Antibody variants against a Bacillus DUF2187 protein

The surface covered by this antibody ran from a few strands, across a loop carrying an aspartate, a proline and a serine, to a helix with an exposed leucine. It belonged to a DUF2187 domain-containing protein from Bacillus, and it mixed greasy patches with charged side chains. Every structure here was computed rather than measured, and each verdict on binding is a prediction drawn from a modelled interface.

The target sequence was: MDFNTIANKINAGDYVTFLYRNDPSLQLTGYIVSVLEHTSIVDISEMDSFFQLGIDERQVVRHEKYKKVPSKSCEKVAQ

The starting antibody Fv was: VH: QVQLQQSGPRLVRPSQTLSLTCAISGDSISKGPSTFSWIRQSPSRGLEWLGRTNNNKFQSNDYAVSVKSRITVNPDTSRNQFTLQLNSVTPEDTALYYCARVSFVKSGGSIEKEYYWGQGTLVTVSS VL: QSALTQPASVSGSPGQSITISCTGTSSDVERYVSFNWYQQHPDKAPKVLLYEASKRPSGVSSRFSGSKSGNTASLTISGLQAEDQADYHCSSVVDSFTIVFGGGTKLTVL

Predicted structure:
């Protein structure tokens, strides 16, 4: 069985965007620290806003819940 | 007091670009975690969210599928405003256009939202 | 057809409670991750009544309450007043990071 086909297209250091689990109206962006079997650990410390909101710098996100930031600059990450 | 002041043309010709501006007074566009959206309203389509930008360098914009190929929303921090550009308009883009801001604020142990709306700009797309 | 379904109209008498529904058209209930409700009087911008299905921004009366079950959000207005006569819209953030609106509901206070 191919191990986590989605995970094979994502690497540590890649930037991803996802909805905050505790407040899905808040979209977060960060870089992948670790790719695990069903989730990735994402570091969002570069978003200055998290210091004002008390959001943990490390977020655990299931593979189906984040999108890689596109390689083309200025284009939004869709779905 | 935070206020959103809209400006832009009321008549645009088909195939041209619709450009609208939302100027913010009483607060900086860069202050706190915030998102900035354009929403339009027409009798035939009701309310439609068009797209959003934000005040974070690492977050990309998001756009509605229906306009994704034609729309750009940009912040302009030097003028404390954000803009809508909608290319290649047709009469179906005739609508009342609103800008909106959502600010995220920690209050006690939770994250709360502050909502601000412009008063709307009616744009007619016609020959 | 709207991505969120609302009744076209509802009515009630002063003092009554009424409820307006907003149902996602997709069977995937996890698609709808944050419902908002808006009140709109004629010739005015919409005003946010509720966010995250049930939370009220500062300044919104406690007569407005909300809940969510599966892909359906509900707005309840208790102690109905004449000034509650307006259009009511719902929206949701979807898992594609975008926002969709319902078709709107006209509330008449009789």
């Amino acid at each position: 069985m191919d191990f986590n086909t989605i995970a094979n297209k994502i690497n540590a250091g890649d930037y991803v965007t996802f909805l905050y689990r505790n407040d899905p109206s808040l979209q977060l962006t960060g870089y992948i620290v670790s790719v695990l079997e069903h989730t990735s650990i994402v570091d969002i410390s570069e978003m200055d806003s998290f210091f004002q909101l008390g959001i943990d710098e490390r977020q655990v996100v299931r593979h189906e819940k984040y999108k890689k930031v596109p390689s083309k600059s200025c284009e939004k990450v869709a779905q | 007091q935070v206020q959103l002041q809209q400006s832009g043309p009321r008549l645009v010709r088909p195939s041209q670009t619709l450009s609208l501006t939302c100027a913010i007074s009483g607060d900086s566009i860069s202050k706190g975690p915030s998102t900035f959206s354009w929403i339009r309203q027409s009798p035939s389509r009701g309310l439609e969210w068009l797209g959003r930008t934000n005040n974070n360098k690492f977050q990309s914009n998001d756009y509605a599928v229906s306009v994704k190929s034609r729309i750009t929303v940009n912040p302009d921090t030097s003028r404390n405003q954000f803009t809508l550009q909608l290319n290649s308009v047709t009469p179906e883009d005739t609508a009342l256009y609103y800008c909106a801001r959502v600010s995220f604020v920690k209050s006690g142990g939770s994250i709360e939202k502050e909502y601000y709306w412009g008063q709307g700009t009616l744009v007619t797309v016609s020959s | 057809q709207s991505a969120l379904t609302q009744p076209a109209s509802v009515s009630g008498s002063p003092g009554q409670s009424i409820t307006i529904s907003c149902t996602g058209t997709s069977s995937d209930v996890e698609r709808y991750v944050s419902f908002n409700w808006y009140q709109q009087h004629p010739d005015k911008a919409p005003k946010v009544l509720l966010y995250e299905a049930s939370k009220r921004p500062s300044g919104v009366s406690s007569r407005f309450s909300g809940s969510k079950s599966g892909n359906t959000a509900s707005l309840t207005i208790s102690g109905l007043q004449a000034e509650d006569q307006a259009d009511y819209h719902c929206s949701s953030v979807v898992d594609s990071f975008t926002i969709v609106f319902g078709g709107g509901t006209k509330l008449t206070v009789l």

Heavy-chain residues carry the prefix H:, light-chain residues carry L:, and residues without a prefix belong to the target. Numbering runs sequentially along each chain, not by an antibody scheme.

Round one changed H:isoleucine 111 to serine in CDR-H3, where the isoleucine lay against Leu53 and Ile55. Computed binding held about level, so the start remained the running best. The serine only grazed Leu53, but the antibody shifted, and H:Thr35 and H:Asn54 found hydrogen bonds to the Ser25 backbone and Gln27, respectively. These may have offset the lost packing.

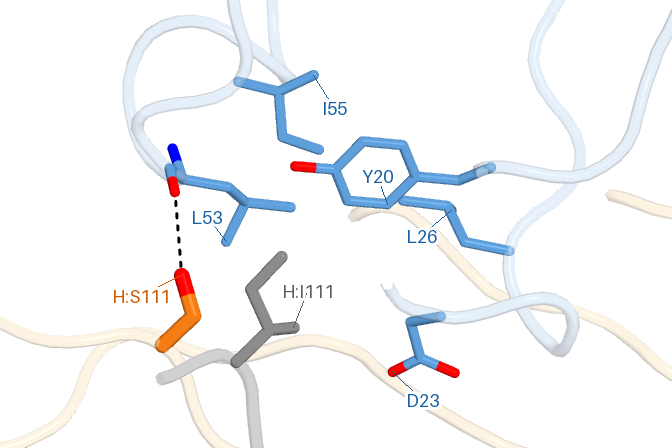
H:isoleucine 111 to serine near Leu53 and Ile55, with the old side chain gray, the new one orange and target residues blue. Each close-up shows one of several predicted models, with close polar atoms joined by dashes; the text follows the consensus of the predictions, so the two can differ.

Round two made two swaps in CDR-L3, L:phenylalanine 97 to arginine and L:threonine 98 to asparagine. The ring had covered Thr17, Phe18, Leu19, Gln27 and Lys67, while the threonine had no lasting partner. The predicted effect was strongly negative. The complex could not be modelled reliably, leaving no new contacts to read. Trading a broad nonpolar ring for a positive charge near Lys67 was a plausible cause, though neither swap was tested alone.

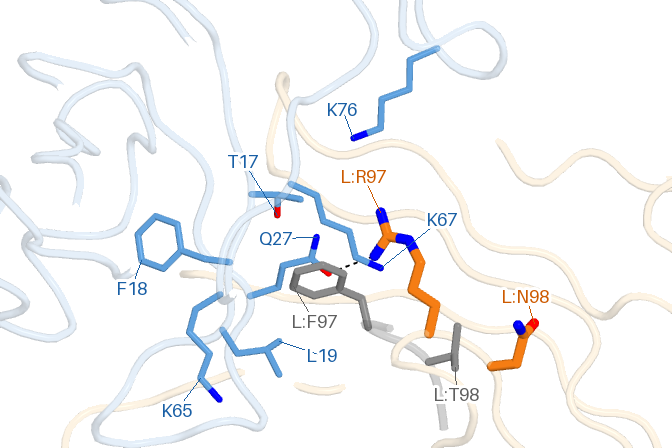
L:phenylalanine 97 to arginine and L:threonine 98 to asparagine, with Thr17, Phe18, Leu19 and Lys67.

Round three took L:serine 96 to glycine, next door, at a position with no consistent hold on the target. The prediction hardly moved, and the serine stayed. Glycine just brushed Leu19, and a shifted pose brought salt bridges from H:Lys57 to Glu46 and from H:Asp62 to Lys67, while H:Gln59 lost its hydrogen bond to the Gln27 backbone. The contacts did not explain why this yielded no gain.

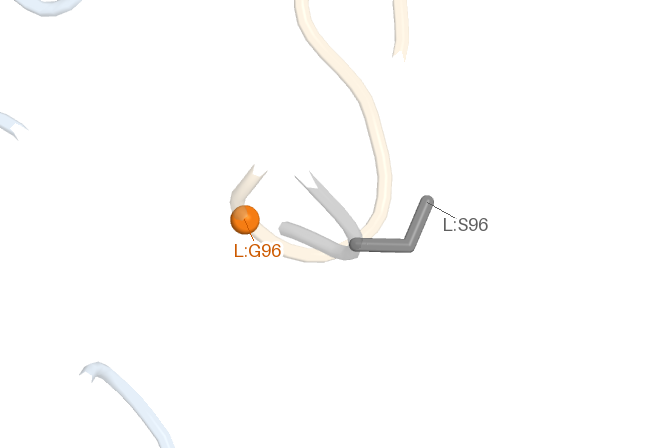
L:serine 96 to glycine, with the old binder laid onto the new pose and no target residue near enough to draw.

Round four moved to CDR-H2 and changed H:phenylalanine 58 to asparagine, removing a ring that rested on Glu46. The variant tied with the running best in the prediction and was set aside. Asparagine made only glancing contact with Thr29, Glu46 and Lys72, suggesting that the ring had contributed little.

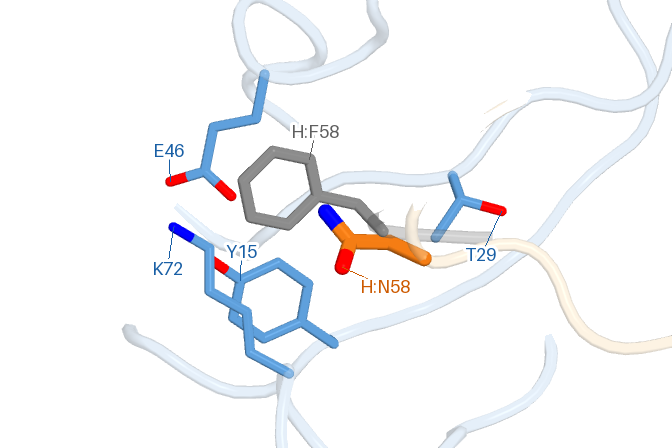
H:phenylalanine 58 to asparagine, with Tyr15, Thr29, Glu46 and Lys72.

Round five changed H:serine 60 to threonine, also in CDR-H2. The serine had scarcely reached Glu75 and Val77. Computed binding went up sharply, and this became the running best. Threonine settled against Val69, and as the pose shifted, H:Lys57 met Glu46, H:Phe58 met Met47, and the framework residue H:Asp62 formed a salt bridge with Lys67. H:Gln59 gave up its bond to the Gln27 backbone. The added methyl group probably gave the loop a nonpolar foothold that helped seat its neighbours.

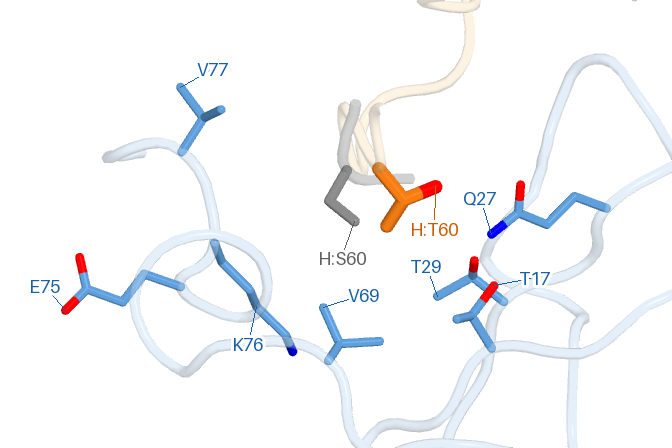
H:serine 60 to threonine, with Thr17, Gln27, Val69, Glu75 and Val77.

Round six paired H:isoleucine 111 to leucine with L:phenylalanine 97 to tyrosine. The isoleucine had touched Leu53 and Ile55, and the ring had spanned Thr17 through Leu19, Gln27 and Lys67. The pair came out far behind in the prediction. Leucine kept Leu53 but exchanged Ile55 for Tyr20 and Asp23. Tyrosine kept most of the ring's packing and hydrogen-bonded to the backbones of Thr17 and Lys65. Burying a hydroxyl may have cost more than those bonds repaid, or leucine may have fitted poorly; the contacts could not decide.

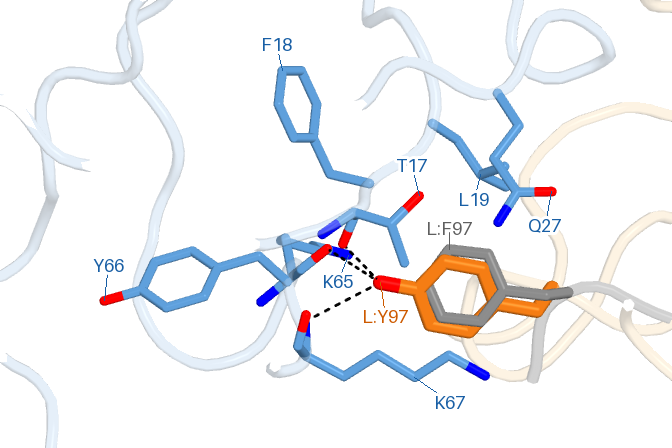
L:phenylalanine 97 to tyrosine, with Thr17, Phe18, Leu19, Lys65 and Lys67.

Round seven combined H:threonine 60 to isoleucine with H:lysine 113 to asparagine. The threonine had sat on Val69, while the CDR-H3 lysine had a salt bridge to Asp23 and a hydrogen bond to Ser25. The predicted effect was roughly neutral, and neither swap was kept. Isoleucine leaned on Thr17 and Val69, and asparagine hydrogen-bonded to Asp23. Unless opposing effects cancelled, branched bulk sufficed at the first site and a neutral polar group at the second.

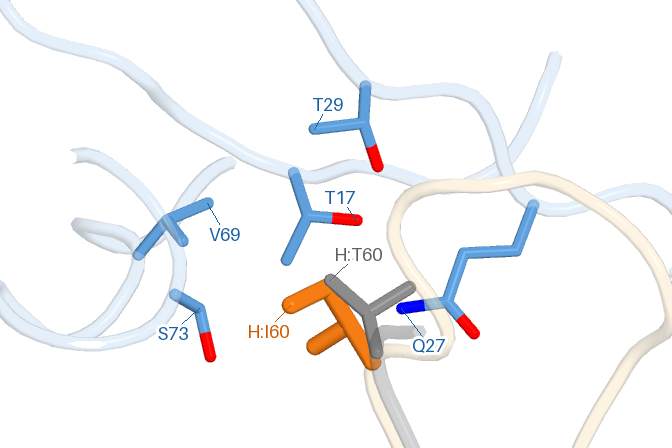
H:threonine 60 to isoleucine, with Thr17, Gln27 and Val69.

Round eight changed H:lysine 113 to histidine and, in CDR-L1, L:valine 33 to leucine. The lysine had engaged Asp23 and Ser25, and the valine had rested on Pro24. This variant came out ahead in the prediction, and both swaps joined the running best. Histidine lay against Asp23 and hydrogen-bonded to it, while leucine stayed on Pro24, now alongside L:Ser34. Further off, H:Thr60 bonded to Gln27 and H:Lys106 to the Leu53 backbone. A snugger fit around the target's loop seemed the likely reason, with the credit belonging to the pair.

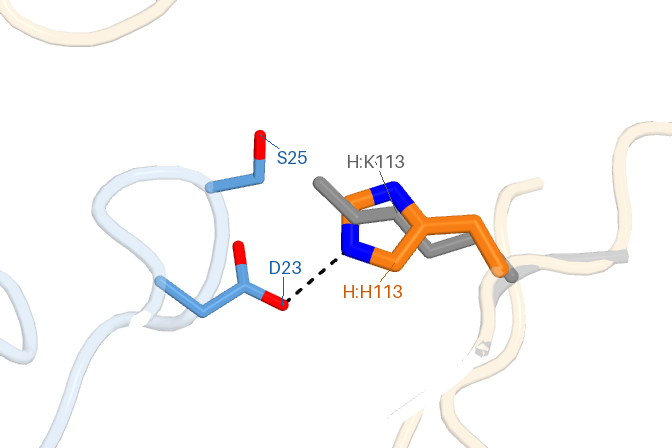
H:lysine 113 to histidine, with Asp23 and Ser25.

Round nine brought H:threonine 35 to glutamine in CDR-H1, together with H:phenylalanine 58 to histidine. The threonine had skimmed Ser25, and the ring by now lay across Tyr15, Thr29 and Glu46. Computed binding was essentially unchanged, so the running best stood. Glutamine hydrogen-bonded to the backbones of Ser25 and Gln27, but histidine held only Tyr15, and H:Lys57 lost a salt bridge to Glu46. Gains and losses may have balanced.

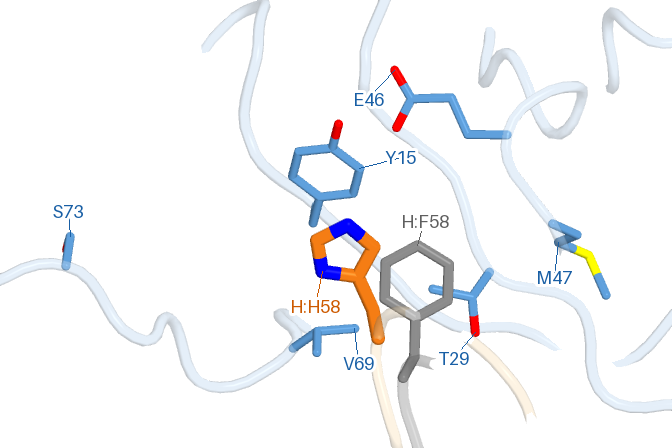
H:phenylalanine 58 to histidine, with Tyr15, Thr29 and Glu46.

Round ten tried H:phenylalanine 104 to tyrosine and H:lysine 106 to leucine in CDR-H3. The ring had nestled among Ser25, Leu26 and Leu53, and the lysine had lain along Leu53 and bonded to its backbone. The prediction called it about even, and the pair was dropped. Tyrosine retained Leu26 and Leu53 while hydrogen-bonding to Ser25, and leucine met Gln52 and Leu53. Apparently the nonpolar cover over this patch survived well enough.

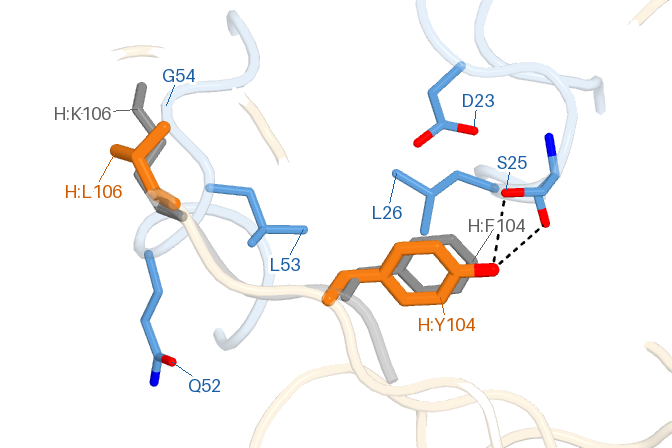
H:phenylalanine 104 to tyrosine and H:lysine 106 to leucine, with Ser25, Leu26, Gln52 and Leu53.

Round eleven changed H:phenylalanine 104 to histidine and H:histidine 113 to arginine, replacing the ring on Ser25, Leu26 and Leu53 and the partner of Asp23. Computed binding went down steeply. Both newcomers hydrogen-bonded to Ser25, and arginine made a salt bridge with Asp23, but H:His104 did not reach Leu53, and H:Lys106 lost its backbone bond there. Uncovering that leucine may have outweighed the polar gains, although the bulky arginine could have shared the blame.

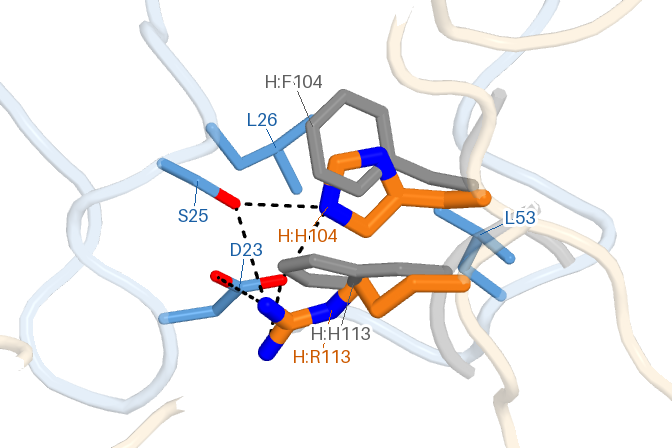
H:phenylalanine 104 to histidine and H:histidine 113 to arginine, with Asp23, Ser25, Leu26 and Leu53.

Round twelve turned H:proline 33 to histidine in CDR-H1, where the proline had pressed on the helix at Ser49 and Leu53. Little changed in the prediction, and proline stayed. Histidine touched Leu26, Met47 and Leu53, and nearby polar contacts rearranged: H:Arg52, for instance, gained a bond to Gln27 as H:Thr60 lost one. It looked like an even exchange.

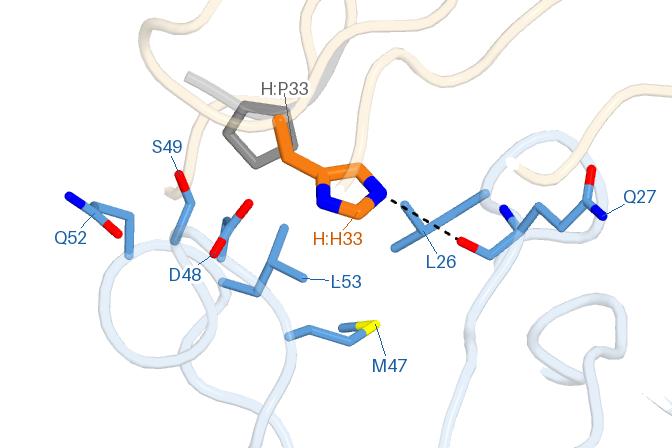
H:proline 33 to histidine, with Leu26, Met47, Ser49 and Leu53.

Round thirteen put H:lysine 106 to leucine together with H:isoleucine 111 to serine. Both old residues had touched Leu53, with the lysine also bonding to its backbone and the isoleucine reaching Ile55. The predicted effect was negative. Leucine stayed on Leu53 without the hydrogen bond, and serine bonded to Asp23 instead of covering the patch. Each swap had been tolerated in another setting, so perhaps this region could absorb either loss but not both.

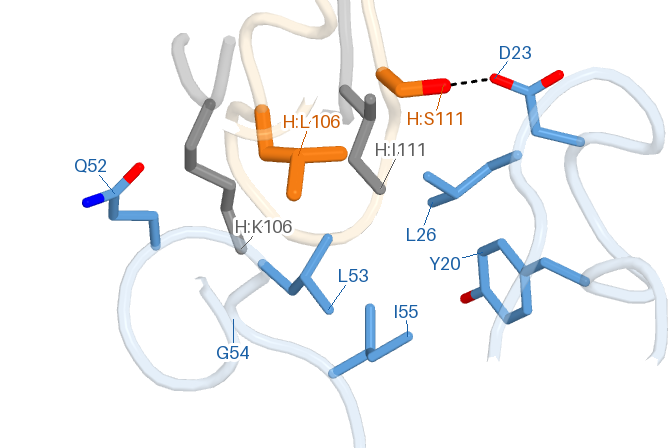
H:lysine 106 to leucine and H:isoleucine 111 to serine, with Asp23, Leu53 and Ile55.

Round fourteen changed H:proline 33 to leucine and L:phenylalanine 97 to valine. The proline had met Ser49 and Leu53, and the ring had covered Thr17, Phe18, Leu19 and Lys67. In the prediction, the variant came out behind. Leucine kept the proline's partners and added Met47, whereas valine managed only a faint touch on Leu19. The missing ring was the likelier cause, though it was not isolated.

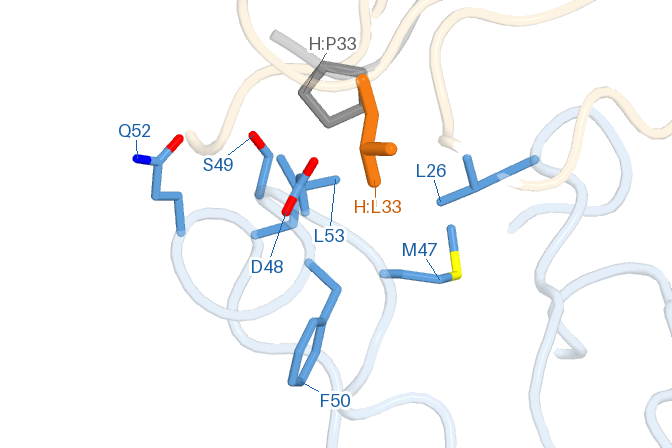
H:proline 33 to leucine, with Met47, Ser49 and Leu53.

Round fifteen took H:valine 105 to alanine in CDR-H3, where the valine had only brushed Leu53. Computed binding stayed about where it was, and so did the running best. Alanine brushed the same residue, while H:Lys106 lost its backbone bond. Neither the valine's bulk nor that bond appeared essential.

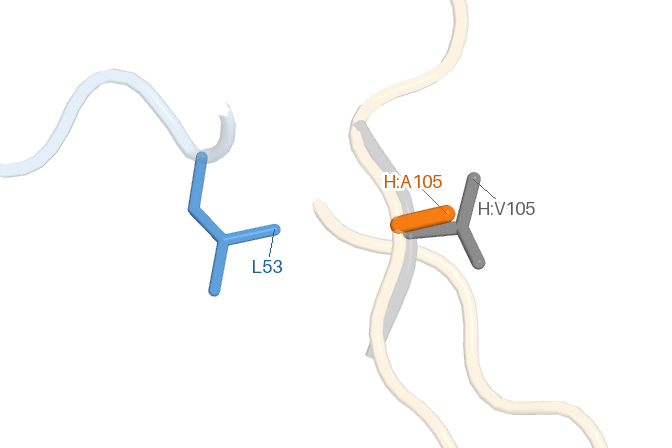
H:valine 105 to alanine, with Leu53.

The overall best was the design from round eight, carrying H:serine 60 to threonine, H:lysine 113 to histidine and L:valine 33 to leucine. It came out far ahead of the start in the prediction, with a confidently modelled interface.

Its sequence was: VH: QVQLQQSGPRLVRPSQTLSLTCAISGDSISKGPSTFSWIRQSPSRGLEWLGRTNNNKFQTNDYAVSVKSRITVNPDTSRNQFTLQLNSVTPEDTALYYCARVSFVKSGGSIEHEYYWGQGTLVTVSS VL: QSALTQPASVSGSPGQSITISCTGTSSDVERYLSFNWYQQHPDKAPKVLLYEASKRPSGVSSRFSGSKSGNTASLTISGLQAEDQADYHCSSVVDSFTIVFGGGTKLTVL

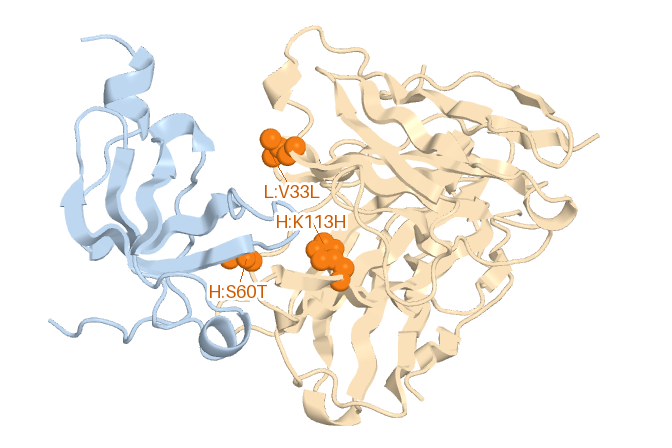
The whole final complex, with the target pale blue, the binder pale orange and the side chains changed from the start as orange spheres.

So what did this target want from a binder? Beside Thr17 and Val69, the predictions favored a beta-branched residue, H:Thr60, the only swap to produce a gain alone. Around Asp23 and Pro24, they favored the hydrogen-bonding ring of H:His113 together with the larger aliphatic L:Leu33. Over Leu26, Leu53 and Ile55, they favored nonpolar cover, with phenylalanine or tyrosine at H:104, supported by H:Lys106 and H:Ile111. On the strand from Thr17 to Leu19, they favored keeping L:Phe97, since every variant that replaced it fell behind, though always with a second swap aboard. There was more latitude at H:33, H:58, H:105 and L:96. Above all, the predictions argued against giving up well-fitted nonpolar packing for extra hydrogen bonds or salt bridges.